# A helical minibinder against DSCD75

An arginine stood out on this part of the target, a positive charge at the edge of a helical surface rich in leucine, isoleucine and phenylalanine. The target was the protein annotated as mesenchymal stem cell protein DSCD75, from Gammaproteobacteria, and our binder had 69 residues in three helices. Every structure and every effect on binding that we will see came from computational prediction, and none was measured.

The target sequence, possibly one domain of the protein: MNLYLRLILIIIKSRFKPRLDFTELSVLKFHVLPNDLDINMHMNNGRYNSIMDLGRVDIMLRSGIVKILFKNRWIGIIGSIHTRFRRPLKLFQAYELHSQVIFWDEKWTWIEHKIYSKNKLICSALVQSLVRTKKANISSSELQKEINFNQPTIEITDEIKLLQQFSPLE

The starting binder: EPRLIDVMFKLFEVLSDGDDDEEILEAFEDLRELLESEGFSDGSEEVREVIEELEEAMEELRERERRRQ

Computed backbone of the complex, before any changes:
């Protein structure tokens, strides 16, 4: 399926799904289609990142972030993507995308993605993101106030502690 | 393709607000009309699936409106 068609389905279905709090788990289900494949007849490594975008869209729609982006003319920015692959996906294989905000500091919000098929881990990723105007970054606390989210961050993982040593490029 | 981006952007905006089922239905209708157009009419099974989901979503919204009245 064209990535735009998958995005359209997520947008349509989001109206009928319960709200997700900012840190709740998003689960999306897909199948590998012919246009997802590389020359090895496995899902293209870059396609995993495109599919993971859909998980972030689901969170942003159902948590009220998209409304705030439109209201304030803010845009979402990805600072880094760190993806680790465990197993390939083959044509027509069913898989689930699990996406969740798992940590934030003053500047960055960290989203974890995990893709599973038949309860086996396919790949895992960590994404740093923030929201900004044309001129300035919006702090995590400011974004969270706009969506009426007021909970402490989750305990930082050792993986994030390590990745923080490599700031996104400037 | 430029029309698709415009329709999707409108749909994002209307659904993110979430308050006006009539605006949502209008946006869904615009999307259905686009998906049925010549650029998509040779549509794969995937396009048909999206249209079916869209029609189900529109019917659900109309049913919710009837229950509120």
């Amino acid at each position: 399926m064209n990535l735009y068609l998958r995005l359209i389905l997520i947008i349509i279905k989001s109206r009928f799904k319960p709200r997700l709090d900012f840190t709740e788990l998003s689960v999306l289900k897909f199948h590998v289609l012919p246009n997802d494949l590389d020359i090895n007849m496995h899902m293209n490594n870059g396609r995993y990142n495109s599919i993971m975008d859909l998980g972030r869209v689901d969170i942003m729609l159902r948590s009220g972030i998209v409304k705030i982006l439109f209201k304030n003319r803010w845009i979402g920015i990805i600072g880094s993507i760190h993806t680790r692959f465990r197993r390939p996906l083959k044509l027509f294989q069913a898989y689930e995308l699990h996406s969740q905000v798992i940590f934030w500091d003053e500047k960055w919000t960290w989203i974890e993605h995990k893709i599973y098929s038949k309860n086996k881990l396919i790949c895992s990723a960590l994404v740093q993101s923030l929201v900004r105007t044309k001129k300035a970054n919006i702090s995590s606390s400011e974004l969270q106030k706009e969506i009426n989210f007021n909970q402490p961050t989750i305990e930082i993982t050792d993986e994030i502690k390590l990745l923080q040593q490599f700031s996104p490029l400037e | 393709e430029p029309r698709l981006i415009d329709v999707m952007f409108k749909l994002f905006e209307v659904l993110s607000d979430g308050d006006d089922d009539e605006e949502i239905l209008e946006a869904f209708e615009d999307l259905r009309e686009l998906l049925e157009s010549e650029g998509f009419s040779d549509g794969s099974e995937e396009v048909r699936e999206v249209i079916e989901e869209l029609e189900e979503a529109m019917e659900e919204l109309r049913e919710r409106e009837r229950r509120r009245q």

Each new design was made from the best one so far, the working design, and compared with it. The replacements were always in the binder.

## D42->E/E53->L

We began with D42, a loop residue with no lasting target contact, and E53 on helix 3, which lay against the target's L9 and K13. With both replaced, binding was predicted to be poorer. E42 stayed clear of the target, while L53 met target I12 and K13, and the binder's F12 lost touch with target L7. Removing an acid beside a lysine may have been costly, but the two replacements were not separated here.

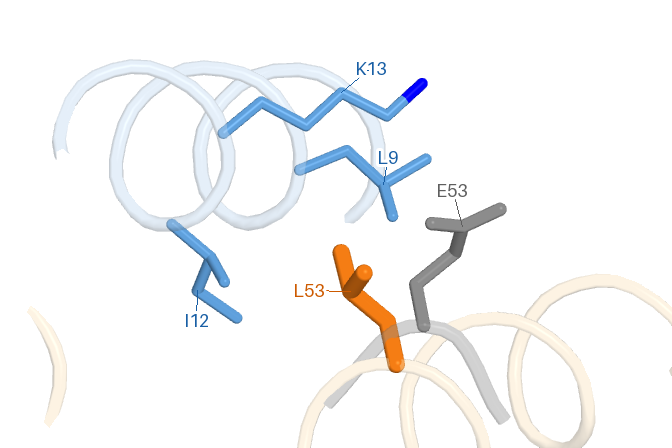
E53->L near target L9, I12 and K13, with the old side chain in gray, the new one in orange and target residues in blue. These views use one predicted model apiece and draw its polar contacts as dashes; the text goes by what most predictions agree on, which may be fewer bonds.

## I24->Y/E46->V

I24 on helix 2 only grazed the target's R15, and E46 on helix 3 rested on target M1. This variant was expected to be less able to bind. It had no reliable modelled position on the target, so we could not tell whether the bulky ring or the lost acid was responsible.

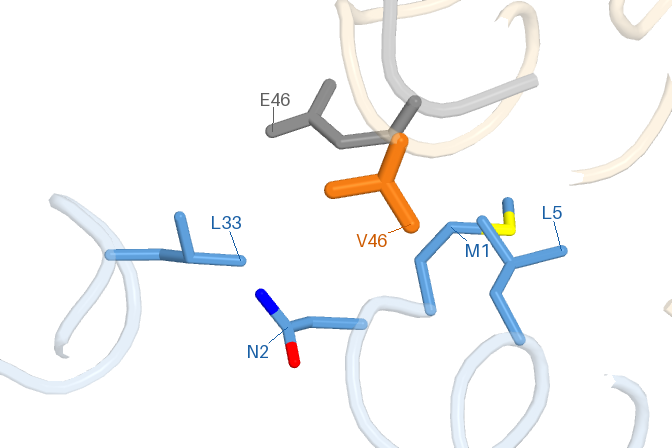
E46->V near target M1, N2, L5 and L33.

## I24->M/E53->D

Here I24, at the fringe of target R15, became methionine, and the acid against target L9 and K13 was shortened. Predicted affinity stood below that of the working design. The placement was again uncertain, leaving no contacts to explain the loss.

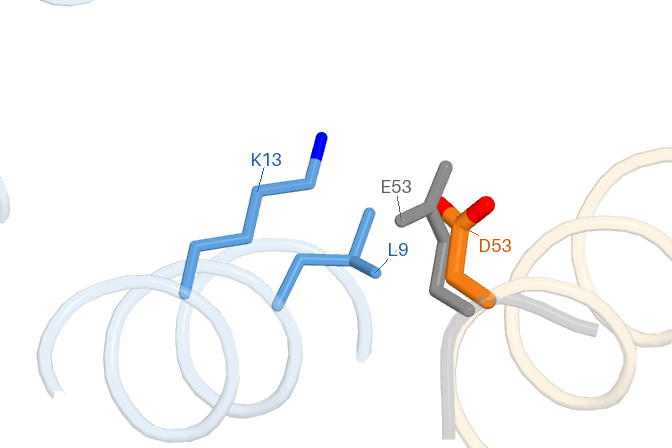
E53->D near target L9 and K13.

## E53->L

Now the glutamate beside target L9 and K13 was replaced alone. Computed affinity diminished, and the starting binder remained the working design. Leucine reached target L9, I12 and K13, while binder F12 again left target L7. Extra hydrophobic contact apparently did not make up for the lost charge or the shifted packing in this setting.

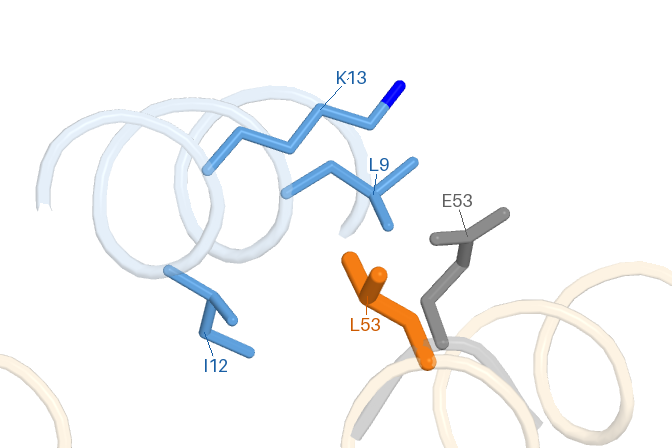
E53->L beside target L9, I12 and K13.

## L11->I/D17->E

On helix 1, L11 brushed the target's I11, and D17 formed a salt bridge with target K67. The predicted consequence was weakened binding. The new isoleucine settled against target I11 and binder L4 gained target I8, but E17 hardly reached K67. Binder F12, E13 and E53 also lost their contacts with target L7, F70 and K13, respectively. The longer acid may have had the wrong geometry for the bridge, or the branched isoleucine may have shifted the helix.

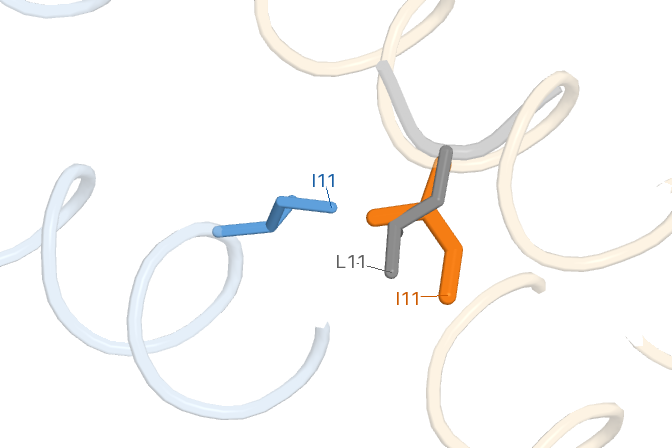
L11->I beside target I11.

## D19->Y/L35->F

D19 sat in a loop without a steady partner, and L35 on helix 2 just reached the target's L5. Given aromatic rings at both positions, predicted binding dropped sharply. No dependable complex emerged, so crowding by either ring was only a guess.

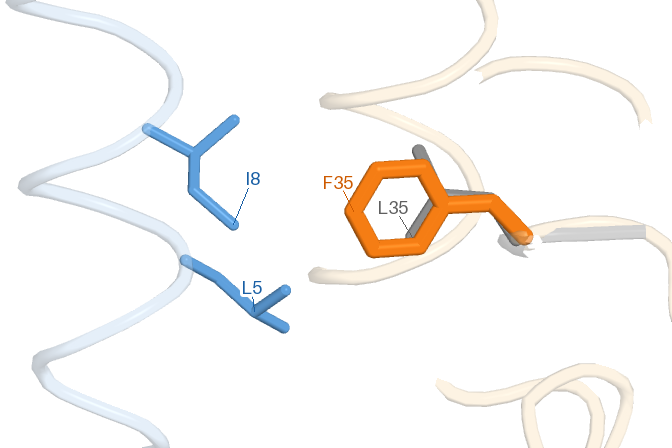
L35->F near target L5 and I8.

## D21->N

D21 on helix 2 formed a salt bridge with the target's R15. With asparagine there, binding was predicted to be better, and this became the working design. N21 hydrogen-bonded to R15, and the binder's L61 now lay against the same arginine. An arginine offers a hydrocarbon stem as well as a charged tip, and the neutral amide may have let it settle where both were engaged.

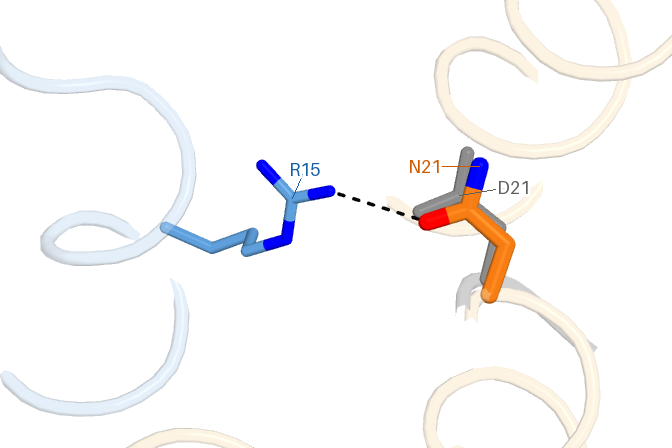
D21->N beside target R15.

## E53->R/L61->A

On helix 3, E53 now touched target L9, while binder L61 covered target R15 and F16. The variant was expected to bind less well. R53 still met L9, but A61 had no stable contact. Losing the leucine's cover was a plausible cause, as was putting a positive charge near target K13.

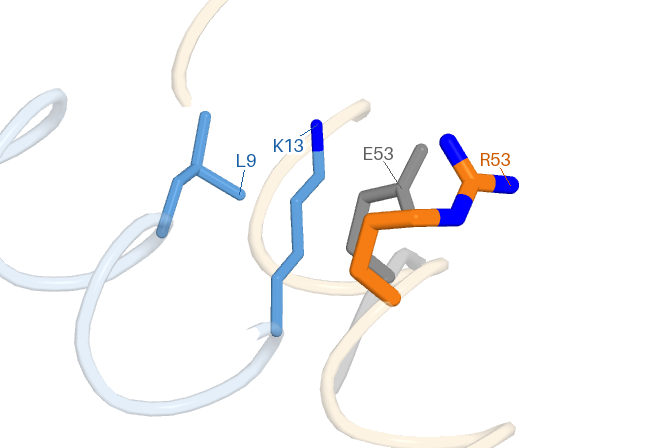
E53->R near target L9 and K13.

## M8->K/F9->Y

On helix 1, M8 nestled against target L7 and I8, and F9 against target F70. Modelled affinity fell below that of the working design. Y9 kept F70, but K8 touched target Y4 instead of L7 and I8. Binder E46 picked up target N2, and binder L61 lost R15. A charged lysine probably suited this oily patch poorly, although the tyrosine could have contributed.

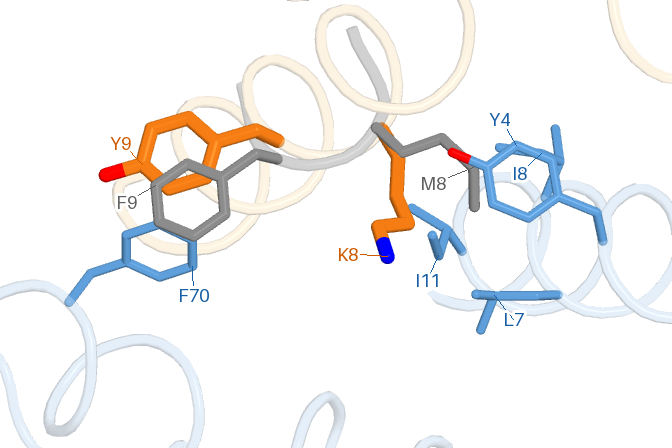
M8->K/F9->Y among target Y4, L7, I8, I11 and F70.

## F12->L/R64->E

F12 on helix 1 filled a hydrophobic hollow lined by the target's L7, I11, V57, L61, V66 and F70. R64 on helix 3 touched target F16 and held its positive charge close to target R15. Predicted affinity improved greatly, and both replacements entered the working design.

E64 formed a salt bridge with R15, turning a repulsion into an attraction. The smaller L12 kept target I11, L61 and F70, and binder I24 came away from R15. The charge reversal offered the simplest explanation, but leucine may also have fitted more comfortably, and neither was tested alone.

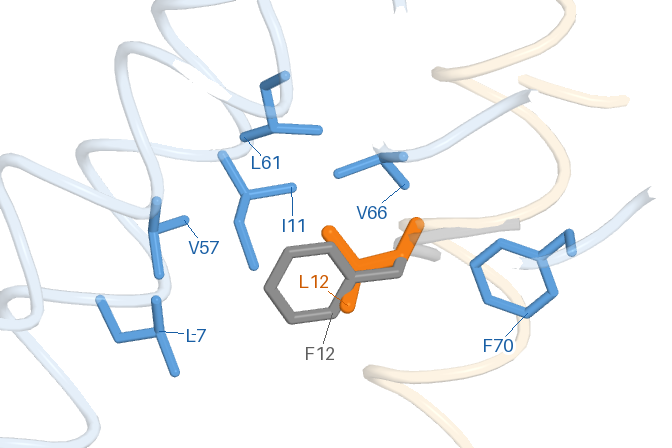
F12->L among target L7, I11, V57, L61, V66 and F70.

## D20->S/E46->L

D20 was a loop residue with no persistent contact, and E46 at this stage only skimmed target N2, L5 and L33. The computed consequence was greatly weakened binding. The binder could not be placed with confidence, and such faint original contacts did not account for so large a loss.

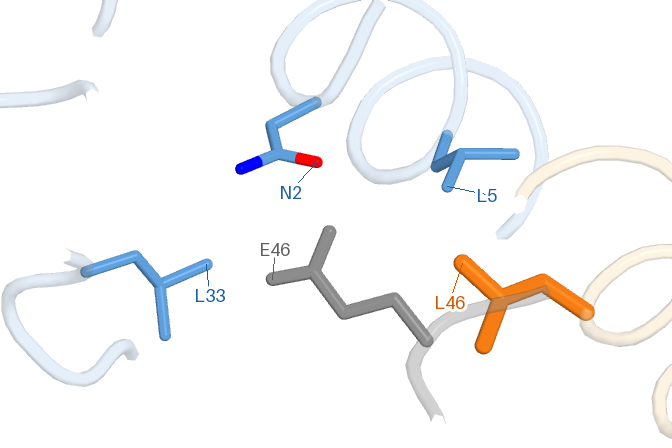
E46->L near target N2, L5 and L33, with the variant laid onto the earlier design's pose.

## E13->M

E13 on helix 1 leaned on the target's F70. With methionine there, predicted binding stayed about level, and the replacement was not kept. M13 also met F70, and binder L31 gained target I12. Either side chain could presumably offer its carbon stem to the ring.

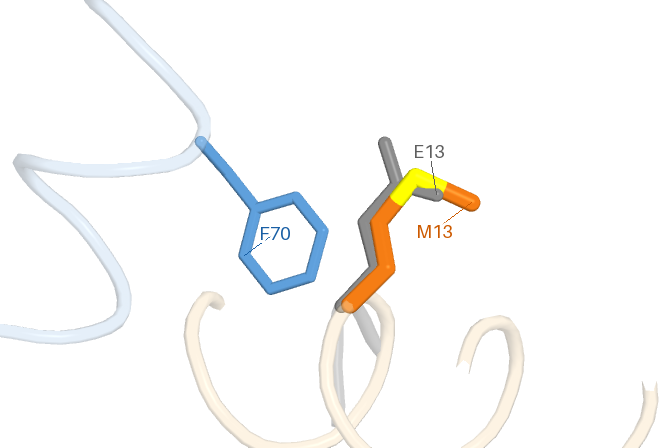
E13->M beside target F70.

## E1->S/L15->I

E1, at the binder's tip, had no regular contact, whereas L15 on helix 1 lay against target I11 and R15. With these replacements, binding was predicted to be better, and both joined the working design. S1 remained free, and I15 had the same partners as the leucine. A subtler fit was possible, but the contacts did not explain the gain or assign it to either replacement.

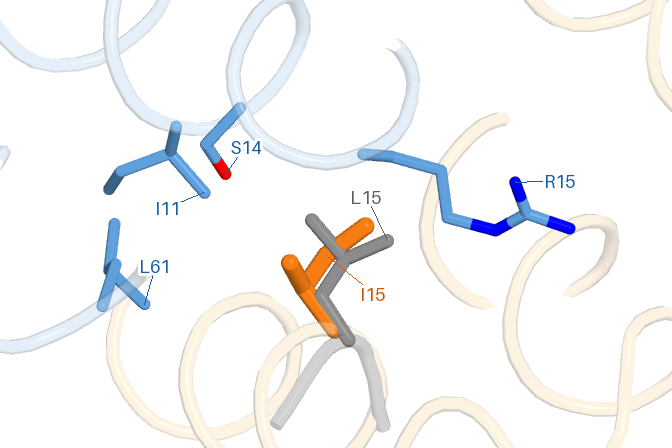
L15->I near target I11, S14, R15 and L61.

## S16->V/E46->L

S16 on helix 1 sat against target V66 and K67. E46 now rested on target M1 and hydrogen-bonded to its backbone. This variant was expected to be far less able to bind, and its position on the target was unresolved. Valine may have crowded the serine's place, and leucine could not make the hydrogen bond, but neither cause was isolated.

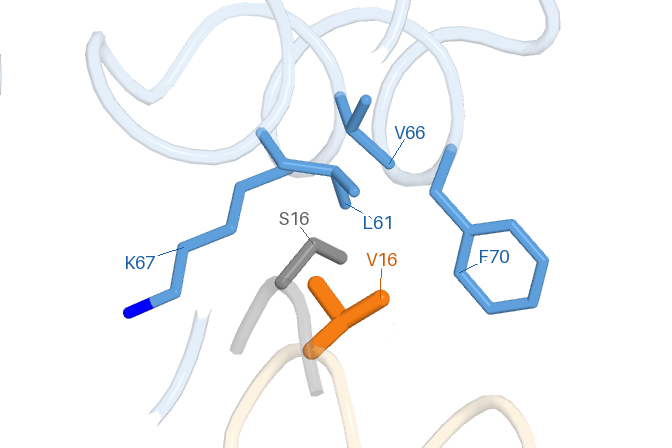
S16->V near target L61, V66, K67 and F70.

## E13->V/E46->F

These replacements removed the glutamate against target F70 and the one bonded to target M1. Predicted affinity stood far below that of the working design, with no trustworthy complex to inspect. Valine favors helices less than glutamate does, and phenylalanine is much bulkier, so either could have disturbed the fit.

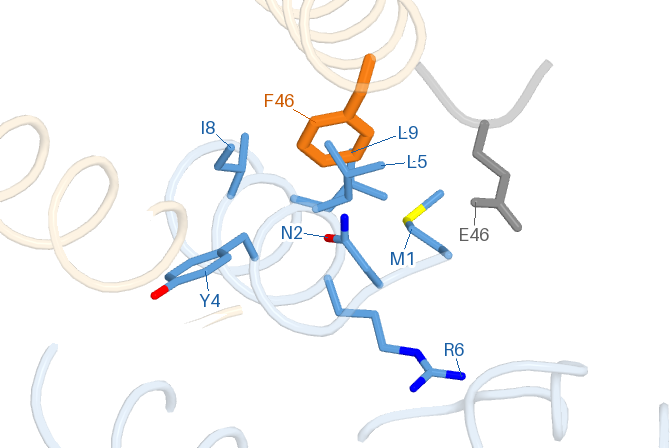
E46->F near target M1, N2, Y4, L5, R6, I8 and L9, with the variant laid onto the earlier design's pose.

## E46->L/E53->L

Here leucines replaced E46, the partner of target M1, and E53, which touched target L9. Computed affinity was roughly retained, and the working design stayed unchanged. L46 met target N2, L5, R6 and L33, and L53 met target L9, I12 and K13. Binder L4, V47 and E49 gained target M1, L5 and L9, respectively, while binder L61 lost R15. New packing may have offset what was lost. Evidently the hydrogen bond to M1 was dispensable in this combination.

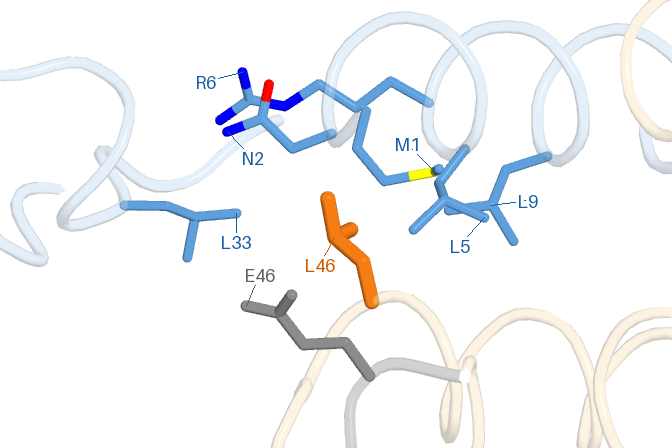
E46->L near target M1, N2, L5, R6, L9 and L33.

## E53->L on the updated binder

The glutamate against target L9 was again replaced alone. The predicted consequence was preserved binding, and the leucine was not adopted. It reached target L9, I12 and K13, just as it had when it scored worse in the starting binder. By now, however, E53 no longer touched K13, so there may have been less to lose.

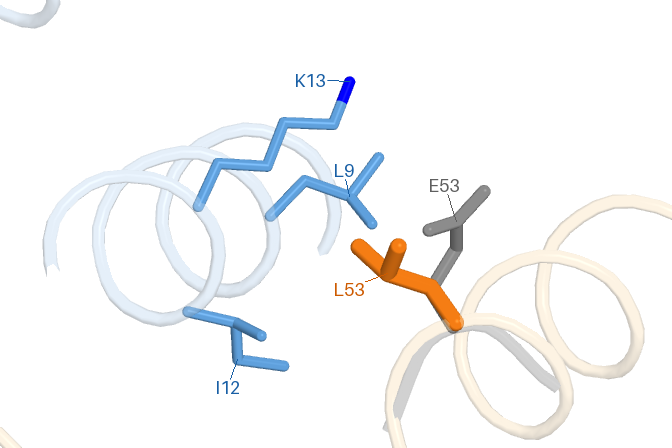
E53->L in the updated binder, beside target L9, I12 and K13.

## G43->D/E53->L

G43 lay in a loop without a steady contact, and E53 lay on target L9. Given both replacements, predicted binding stayed about level, and neither was kept. D43 found no partner, and L53 again met target L9, I12 and K13. The loop change seemed to add nothing to the leucine.

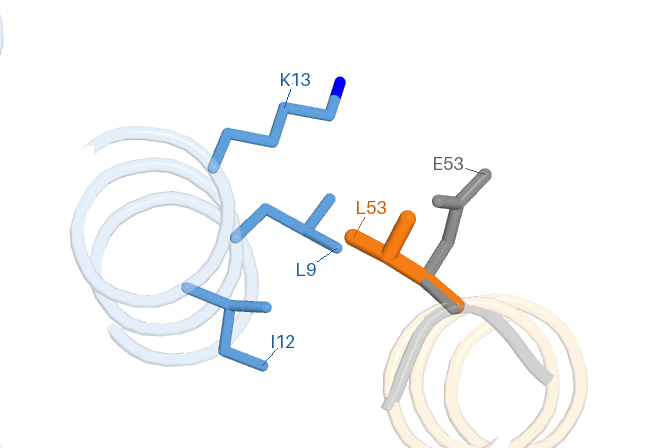
E53->L, from the design with G43->D, beside target L9, I12 and K13.

## What the predictions favored

The best design carried E1->S/F12->L/L15->I/D21->N/R64->E. It had a confidently modelled interface and was predicted to bind far better than the start.

Its sequence: SPRLIDVMFKLLEVISDGDDNEEILEAFEDLRELLESEGFSDGSEEVREVIEELEEAMEELREEERRRQ

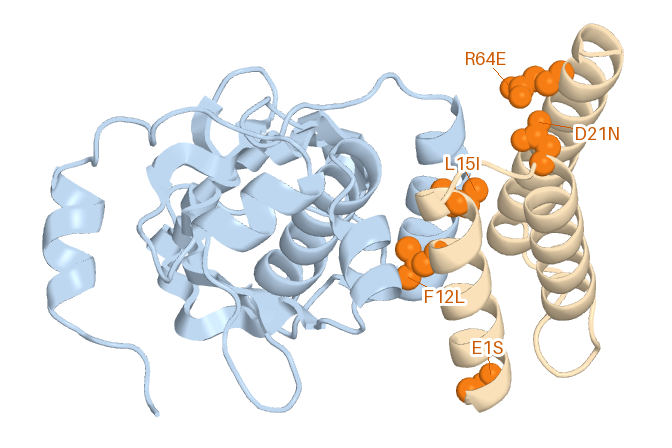
The whole final complex, with the target in pale blue, the binder in pale orange and the side chains that differ from the start as orange spheres.

The predictions favored hydrophobic cover along the target's helical face. Binder L4, M8, L11 and L12 lay over target Y4, L7, I8, I11, L61 and F70. Binder F28, L31, V50 and L54 covered target L5, I8, L9 and I12, while binder A57, E60 and L61 met target F16. Around the target's R15, the preferred arrangement was a neutral amide at binder position 21, an acid at 64, and aliphatic side chains at 15 and 61.

At the edges, glutamate and methionine served equally at binder position 13, and leucine at 53 never improved on glutamate. A small serine at 16 and glutamate at 46 were the safer choices, since hydrophobic replacements at 46 fared badly except when leucine was paired with L53.

With the caution that most came from paired replacements, the changes to avoid in the binder were a charge at 8, a longer acid at 17, alanine at 61, aromatic rings at 19 and 35, and a positive charge facing the target's R15.